The starting design is a helical minibinder of 94 residues, set against cytochrome c-554(548) from Pseudomonadota.

Target sequence: AGDAAAGEDKIGTCVACHGTDGQGLAPIYPNLTGQSATYLESSIKAYRDGQRKGGNAALMTPMAQGLSDEDIADIAAYYSSQE

Starting binder: GKSIKDLLYERLKKKGLKVSKEELTEDTFLELVLTWANNPKNKQIGASDIRDILIEANISIESLKKKLKEYTGENEKEIVEETYKNLVKFIKSQ

The two are predicted to dock like this:
Amino acid sequence: AGDAAAGEDKIGTCVACHGTDGQGLAPIYPNLTGQSATYLESSIKAYRDGQRKGGNAALMTPMAQGLSDEDIADIAAYYSSQE
Amino acid sequence: GKSIKDLLYERLKKKGLKVSKEELTEDTFLELVLTWANNPKNKQIGASDIRDILIEANISIESLKKKLKEYTGENEKEIVEETYKNLVKFIKSQ
């Protein structure tokens, strides 16, 4: 399982679209606040690895490409823990 | 008929959310469905929004499942099946 405290240090590129607390800054950015850590891990990995394509991927894939599996798990734990 | 993205725009606008129509695509709707299914307390869209969009676009829940499979790919099959289960539970439970 990911480490939410470590994740907090890794969300720098996420906050421009999803905010520090996971509330999307526009409707095109899904709210991450309290989202299932399993779903967050699955979706971020899918974007990173090119499994999800299309318009949303043009935004998310570049943000995810530098993230290791551990980074993704930590980020997922962080946003999953937000209220 | 109206496109999914146009219908999504109308629903988001009615909810008071600031949105640019040019930013929206069908994939935006698919992502919001997945977001809702995995956190139903999400306030961006809910089951009634999804149902109304499907009705007005003349898209069945089964067709939506197919679109979700195409959007997510093979590595997220379980996520799509769970999303479909939630769609049936919350939208067809009228």
């Amino acid at each position: 399982a990911g480490d939410a405290a470590a994740g907090e240090d890794k969300i720098g590129t996420c906050v421009a679209c999803h905010g520090t607390d996971g509330q999307g800054l526009a409707p095109i950015y899904p709210n991450l606040t309290g989202q299932s850590a399993t779903y967050l891990e699955s979706s971020i990995k899918a974007y990173r690895d090119g499994q999800r394509k299309g318009g949303n991927a043009a935004l998310m894939t570049p943000m995810a490409q530098g993230l290791s599996d551990e980074d993704i798990a930590d980020i997922a734990a962080y946003y999953s823990s937000q209220e | 008929g109206k496109s999914i993205k146009d219908l999504l725009y109308e629903r988001l606008k009615k909810k008071g959310l600031k949105v640019s129509k040019e930013e929206l695509t069908e994939d935006t709707f698919l992502e919001l469905v997945l977001t809702w299914a995995n956190n139903p307390k999400n306030k961006q869209i809910g089951a009634s929004d999804i149902r109304d969009i499907l009705i007005e676009a003349n898209i069945s829940i089964e067709s939506l499942k197919k679109k979700l499979k195409e959007y997510t790919g093979e590595n997220e099959k379980e996520i799509v099946e769970e999303t479909y289960k939630n769609l049936v539970k919350f939208i067809k439970s009228q």

Binder helix 2 lies across the site. Its E31 rests on target P30, hydrogen-bonds to target Y39 and Y47, and forms a salt bridge with target R52, as does binder E76. Binder L34, N38 and I79 gather around target Y39, while binder N39 and Q44 hydrogen-bond to the backbone of a target loop.

All structures and outcomes here are computational predictions, unconfirmed by experiment. Each variant makes replacements in the reference, the best binder so far, and they carry forward only if it becomes the new reference.

## Variant 1

Do L32F, N39E and N42W damage the interface?

Result: Yes, predicted binding suffers. Binder N39 hydrogen-bonds to target Q35 and the backbone of target T33, whereas glutamate only grazes this loop. The tryptophan gains packing against target Q23, N31 and T33, but contacts with target P27, I28 and P30 are lost elsewhere. The added bulk apparently cannot repay these losses.

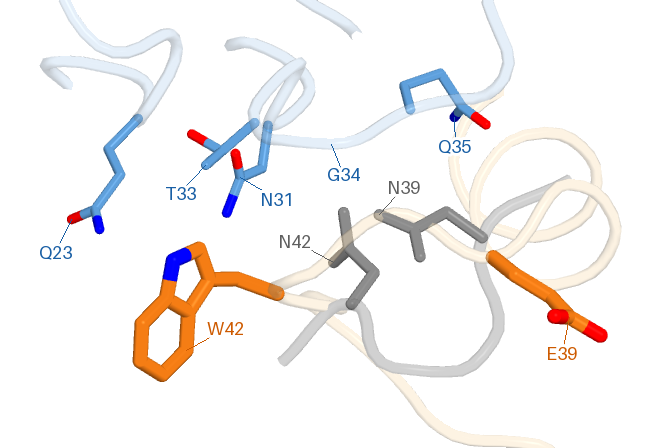
N39E and N42W near target Q23, N31, T33 and Q35, with old side chains gray, new ones orange and target residues blue. Each close-up shows one of several predicted models, with close polar atoms joined by dashes; the discussion ignores those that don't recur across predictions.

## Variant 2

In the model, do T35P, A57N and Y84H tighten or loosen the complex?

Result: They loosen the modelled complex greatly, leaving no reliable placement. Of the original residues, only T35 has steady contacts, with target P30 and Q35. Proline lacks a backbone NH and may distort helix 2, though the other replacements could also disturb the fold.

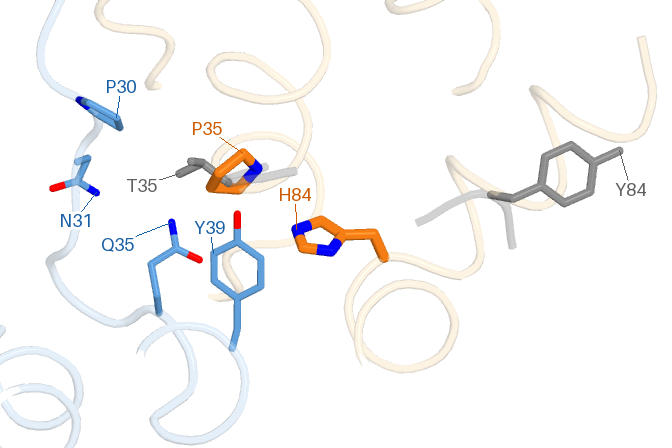
T35P and Y84H, with target P30, N31, Q35 and Y39.

## Variant 3

True or false: a variant with T28I, Y71R and E76D would outperform the reference.

Result: False, it is predicted to underperform. Binder R71 keeps the hydrogen bond to target Y47 but brings positive charge close to target R52, a plausible source of repulsion. The shorter binder D76 retains its salt bridge yet loses target A46. The new isoleucine touches target I28, as threonine does.

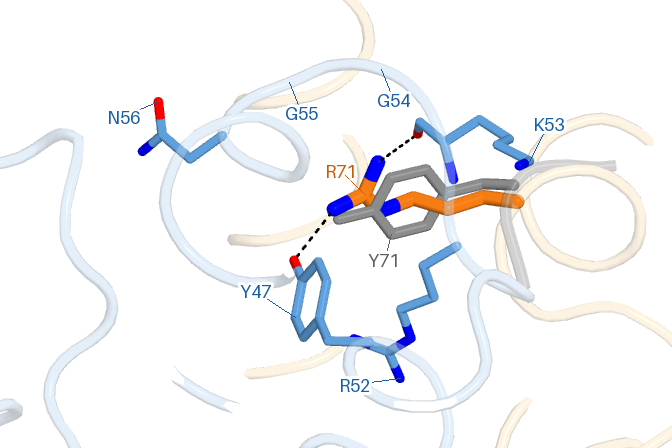
Y71R beside target Y47, R52 and K53.

## Variant 4

What happens to affinity when E23V, E31W and L32I are introduced?

Result: Predicted affinity falls sharply, and the binder's position becomes uncertain. Tryptophan cannot reproduce the salt bridge from binder E31 to target R52, and may crowd target Y39 and Y47. That is a likely cause, although binder E23, which lies against target I28, changes too.

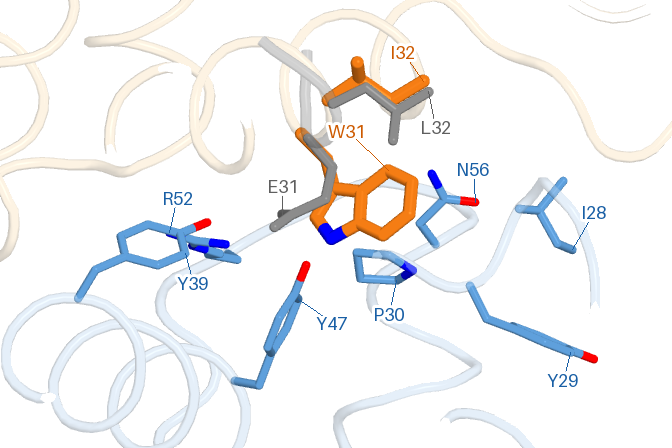
E31W and L32I, with target P30, Y39, Y47 and R52.

## Variant 5

Do L24W, Q44L and E74M sacrifice binding strength?

Result: Yes, much of the predicted strength goes, and no convincing complex forms. Binder Q44 hydrogen-bonds to the backbone of target Y29 and N31, which a leucine side chain cannot do. Binder L24 and E74 only skim the target, so Q44L is the natural suspect, though it is not isolated.

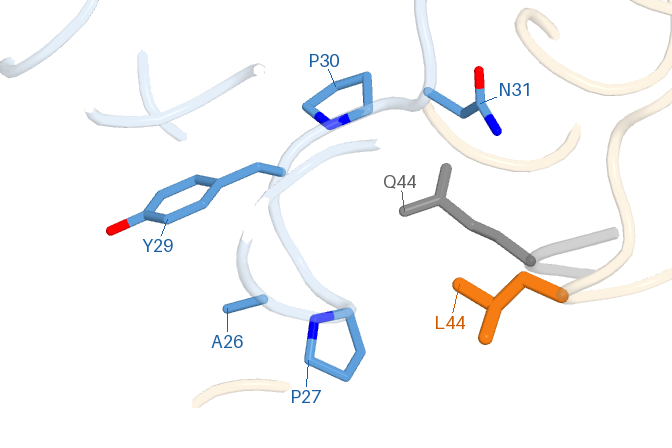
Q44L near target Y29, P30 and N31.

## Variant 6

Is the interface harmed by T28Y, E31Q and T35Y?

Result: Yes, binding is expected to suffer. The tyrosines add hydrogen bonds to the backbone of target P27, N31 and L32. However, neutral binder Q31 loses the salt bridge to target R52 and the bond to target Y39, while binder Q44 lets go of target Y29 and P30. The new contacts seem worth less than the old.

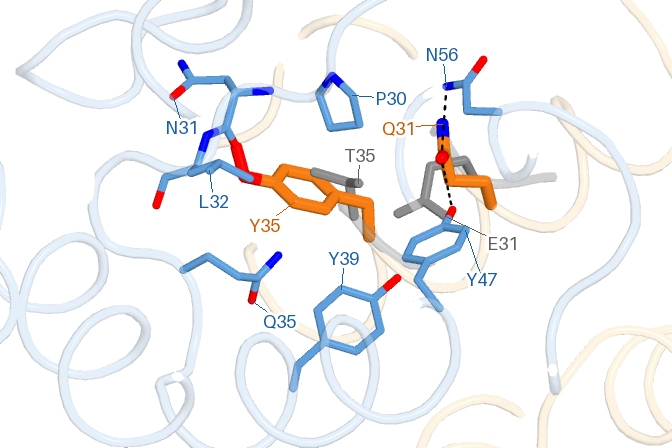
T35Y and E31Q among target P30, N31, L32, Y39 and Y47.

## Variant 7

Do D27E and T72N make the modelled complex tighter or looser?

Result: The modelled complex loosens. Binder D27 hydrogen-bonds to the backbone of target G55, while the longer glutamate merely rests against target G54 and G55. Binder N72 gains a bond to target R52. Since the charge is unchanged, side-chain length may be what matters at binder position 27.

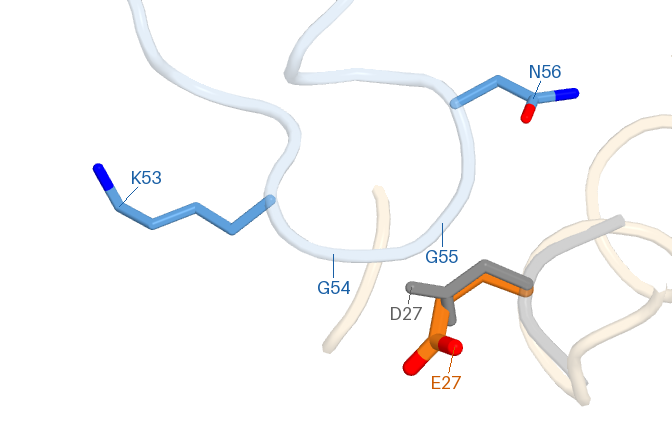
D27E beside target G54 and G55.

## Variant 8

True or false: L12V with L34E would bind better than the reference.

Result: False, its computed binding is weaker. Binder V12 still meets target P27, and binder E34 adds a hydrogen bond to target Y39 and a salt bridge to target R52. Binder Y71, though, loses its packing on that arginine. Partly burying another acid near binder E31 and E76 may cost more than the new bonds return.

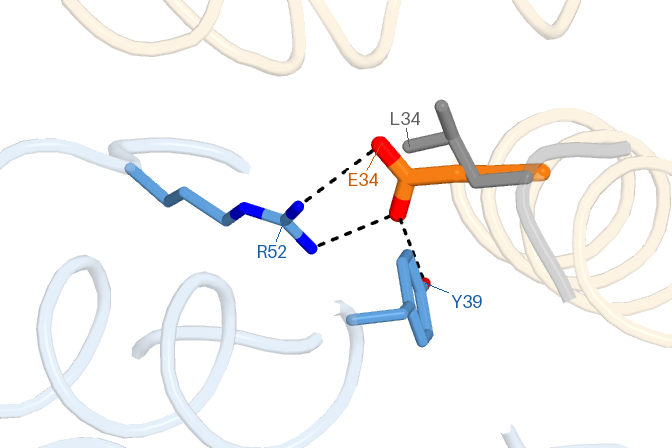
L34E with target Y39 and R52.

## Variant 9

How does affinity respond to E31L, N39H and E76N?

Result: Predicted affinity drops steeply, with no trustworthy bound arrangement. Both binder acids that pair with target R52 become neutral, and the asparagine that bonds to the backbone of target T33 is replaced. Removing these polar anchors together probably explains the drop.

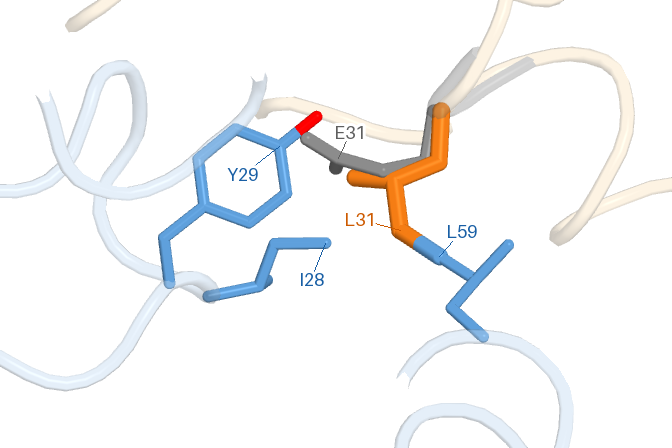
E31L, with the old binder laid onto the new pose, near target I28, Y29 and L59.

## Variant 10

Is binding strength given up with E31Q, E74S and N75M?

Result: Yes, the predicted loss is large, and the binder cannot be placed with confidence. Binder E74 and N75 only brush target Q51, which points toward the lost charge of binder E31. Variant 6 also carries E31Q and suffers less, so the accompanying replacements seem to matter as well.

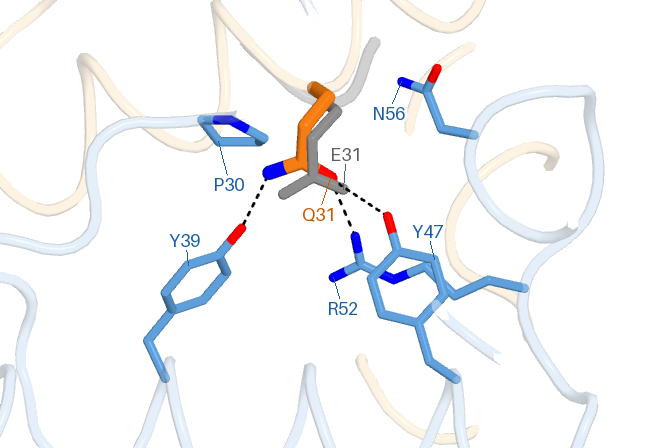
E31Q near target P30, Y39, Y47 and R52.

## Variant 11

Would L17K and N38H damage the interface?

Result: No, predicted binding benefits, and this variant becomes the reference. Binder H38 lies against target Y39, as asparagine does, and its ring may suit that aromatic surface better. Binder K17 touches target P27 more lightly than leucine, while binder I79 gains contact with target S42. Neither replacement can be credited alone.

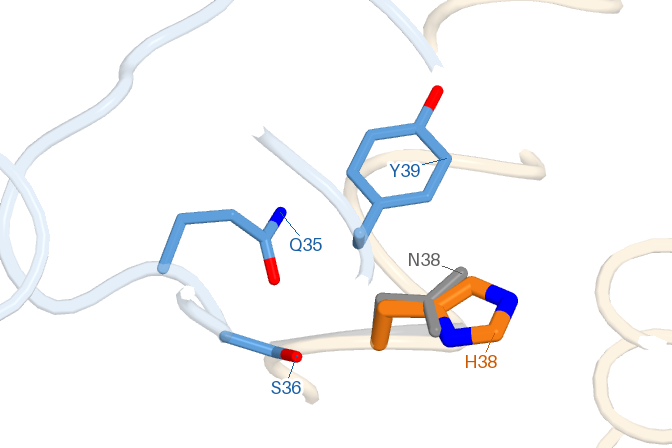
N38H beside target Q35, S36 and Y39.

## Variant 12

Do L32Y and Y71Q tighten or loosen the computed complex?

Result: Neither; the modelled complex is about as tight, so the reference stays. Binder Y32 gains a hydrogen bond to the backbone of target P27. Binder Q71 gives up target Y47 and R52 for a backbone-to-backbone bond with target K53, and some packing on target P27 and I28 disappears. Gains and losses may cancel.

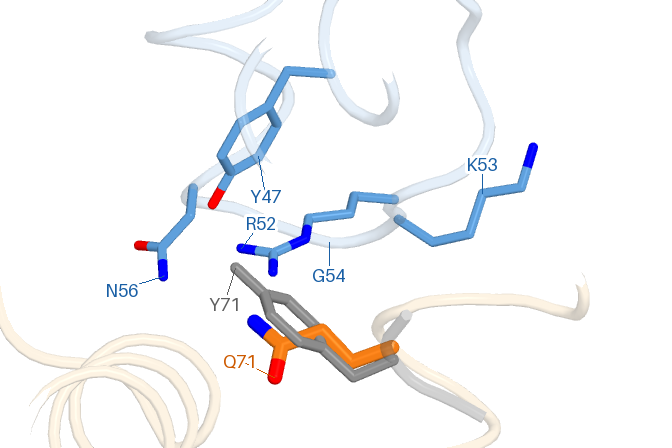
Y71Q near target Y47, R52 and K53.

## Variant 13

True or false: W36Y, E70S and T83S together would beat the reference.

Result: True, the variant is predicted to bind better and becomes the reference. None of these positions steadily touches the target before or after, and binder L12 loses its contact with target P27. The contacts do not explain the gain; an effect on the binder's own fold is possible.

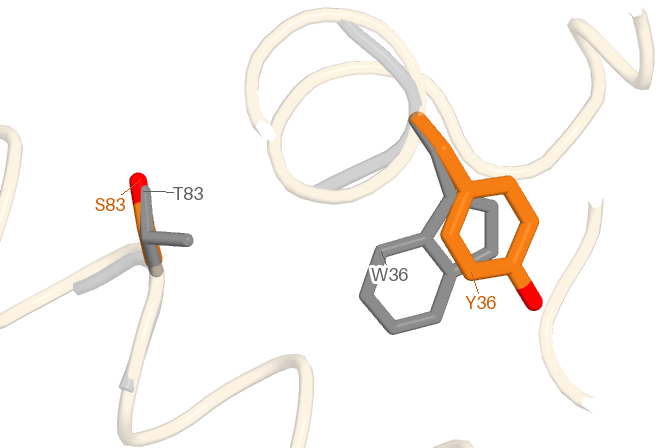
W36Y and T83S, with no target residue close enough to be drawn.

## Variant 14

What do D27H, H38R and E76L do to affinity?

Result: Computed affinity falls a long way. Binder H27 and R38 keep their predecessors' contacts, but binder L76 loses the salt bridge to target R52 and the hydrogen bond to target S42. Binder E31 also loses its bond to target Y47. Removing acids while adding arginine probably suits this positively charged patch poorly.

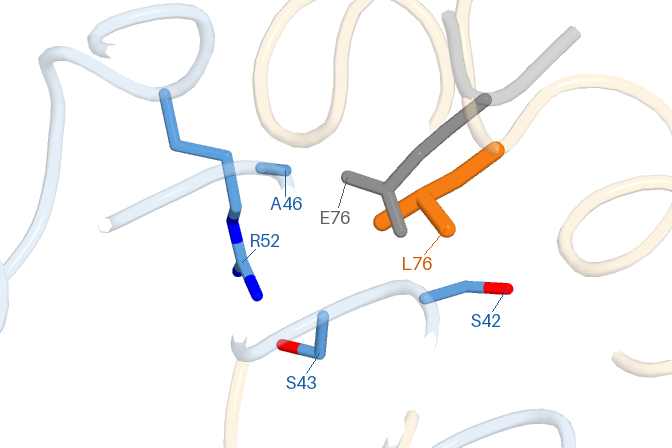
E76L with target S42, A46 and R52.

## Variant 15

Do E31K and T35N cost binding strength?

Result: Yes, predicted strength is greatly reduced. Binder K31 abandons target Y39, Y47 and R52, bonding instead to target N56 and the backbone of target I28. Binder N35 adds hydrogen bonds to the neighbouring target loop. Reversing the charge beside target R52 likely outweighs those additions.

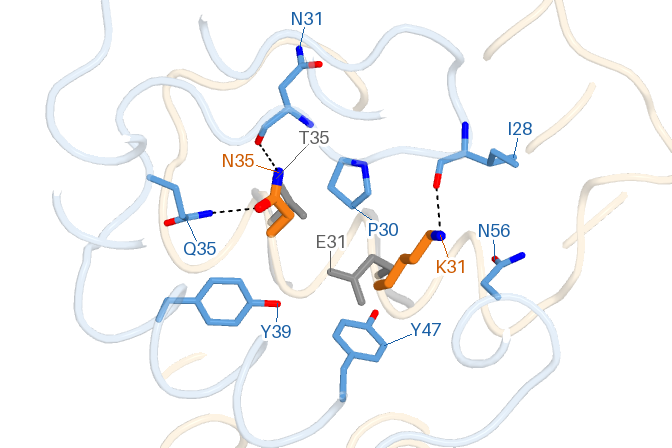
E31K and T35N among target I28, N31, Q35, Y39, Y47 and N56.

## Variant 16

Does the interface suffer from T28D, N75Q and E76D?

Result: Yes, modelled binding suffers badly. Binder D76 keeps the salt bridge to target R52 but no longer reaches target S42 or A46. Binder D28 sets a charge against nonpolar target I28, and binder Q75 gains a hydrogen bond to target Q51. Either aspartate could contribute to the loss.

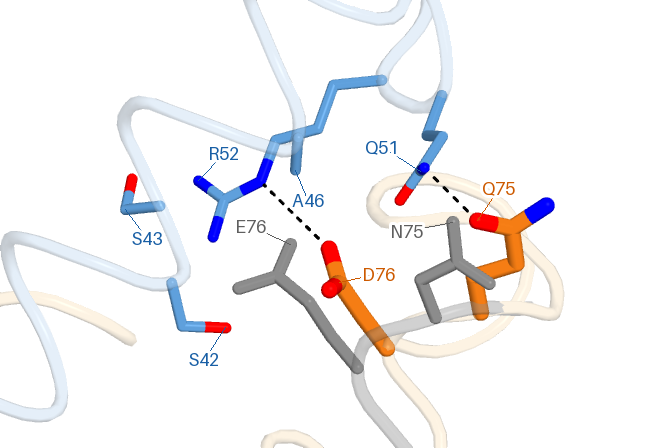
E76D and N75Q near target S42, A46, Q51 and R52.

## Variant 17

In the model, is the complex tighter or looser with V19L and E74N?

Result: Neither; predicted binding is about the same, and the reference stays. Leucine and valine both lie against target P27, a conservative exchange. The backbone of binder N74 gains a hydrogen bond to target Q51, with no evident net benefit.

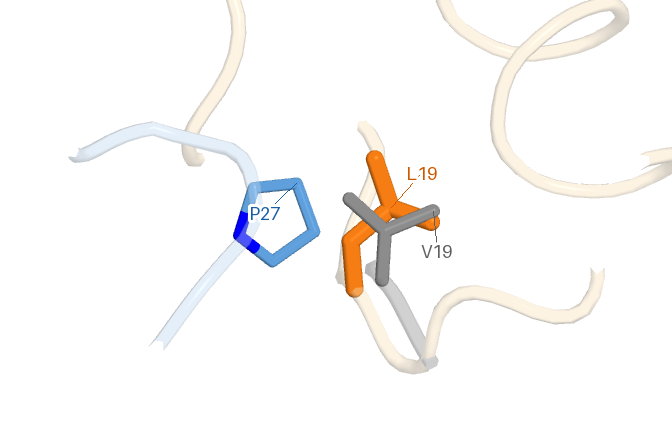
V19L beside target P27.

## What the predictions favor

The best design is variant 13, which carries L17K, W36Y, N38H, E70S and T83S. It is predicted to bind far better than the start, with a confidently modelled interface.

Final binder: GKSIKDLLYERLKKKGKKVSKEELTEDTFLELVLTYAHNPKNKQIGASDIRDILIEANISIESLKKKLKSYTGENEKEIVEESYKNLVKFIKSQ

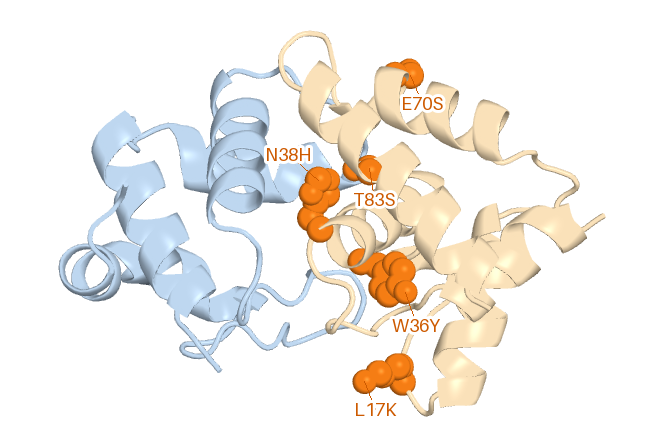
The whole final complex, with the target pale blue, the binder pale orange and side chains that differ from the start as orange spheres.

The predictions favor glutamates at binder positions 31 and 76. Both pair with target R52, the first also reaching target Y39 and Y47 and the second target S42 and A46. Every variant that replaces either fares worse, although always alongside other replacements.

Exposed target backbone appears to suit polar side chains of matching length: binder D27 for target G55, binder N39 for target T33, and binder Q44 for target Y29 and N31. Packing comes from binder L34, H38 and I79 around target Y39, and from the small binder T28 and T35 on target I28 and P30. Binder K17 is favored together with H38, and Y36, S70 and S83 as a group away from the interface.

The predictions argue against neutralizing, reversing or shortening the key glutamates, placing positive charge near target R52, putting acids at binder packing positions 28 and 34, and introducing proline into helix 2. Extra contacts alone are a poor guide, since several variants gain hydrogen bonds and still lose predicted affinity.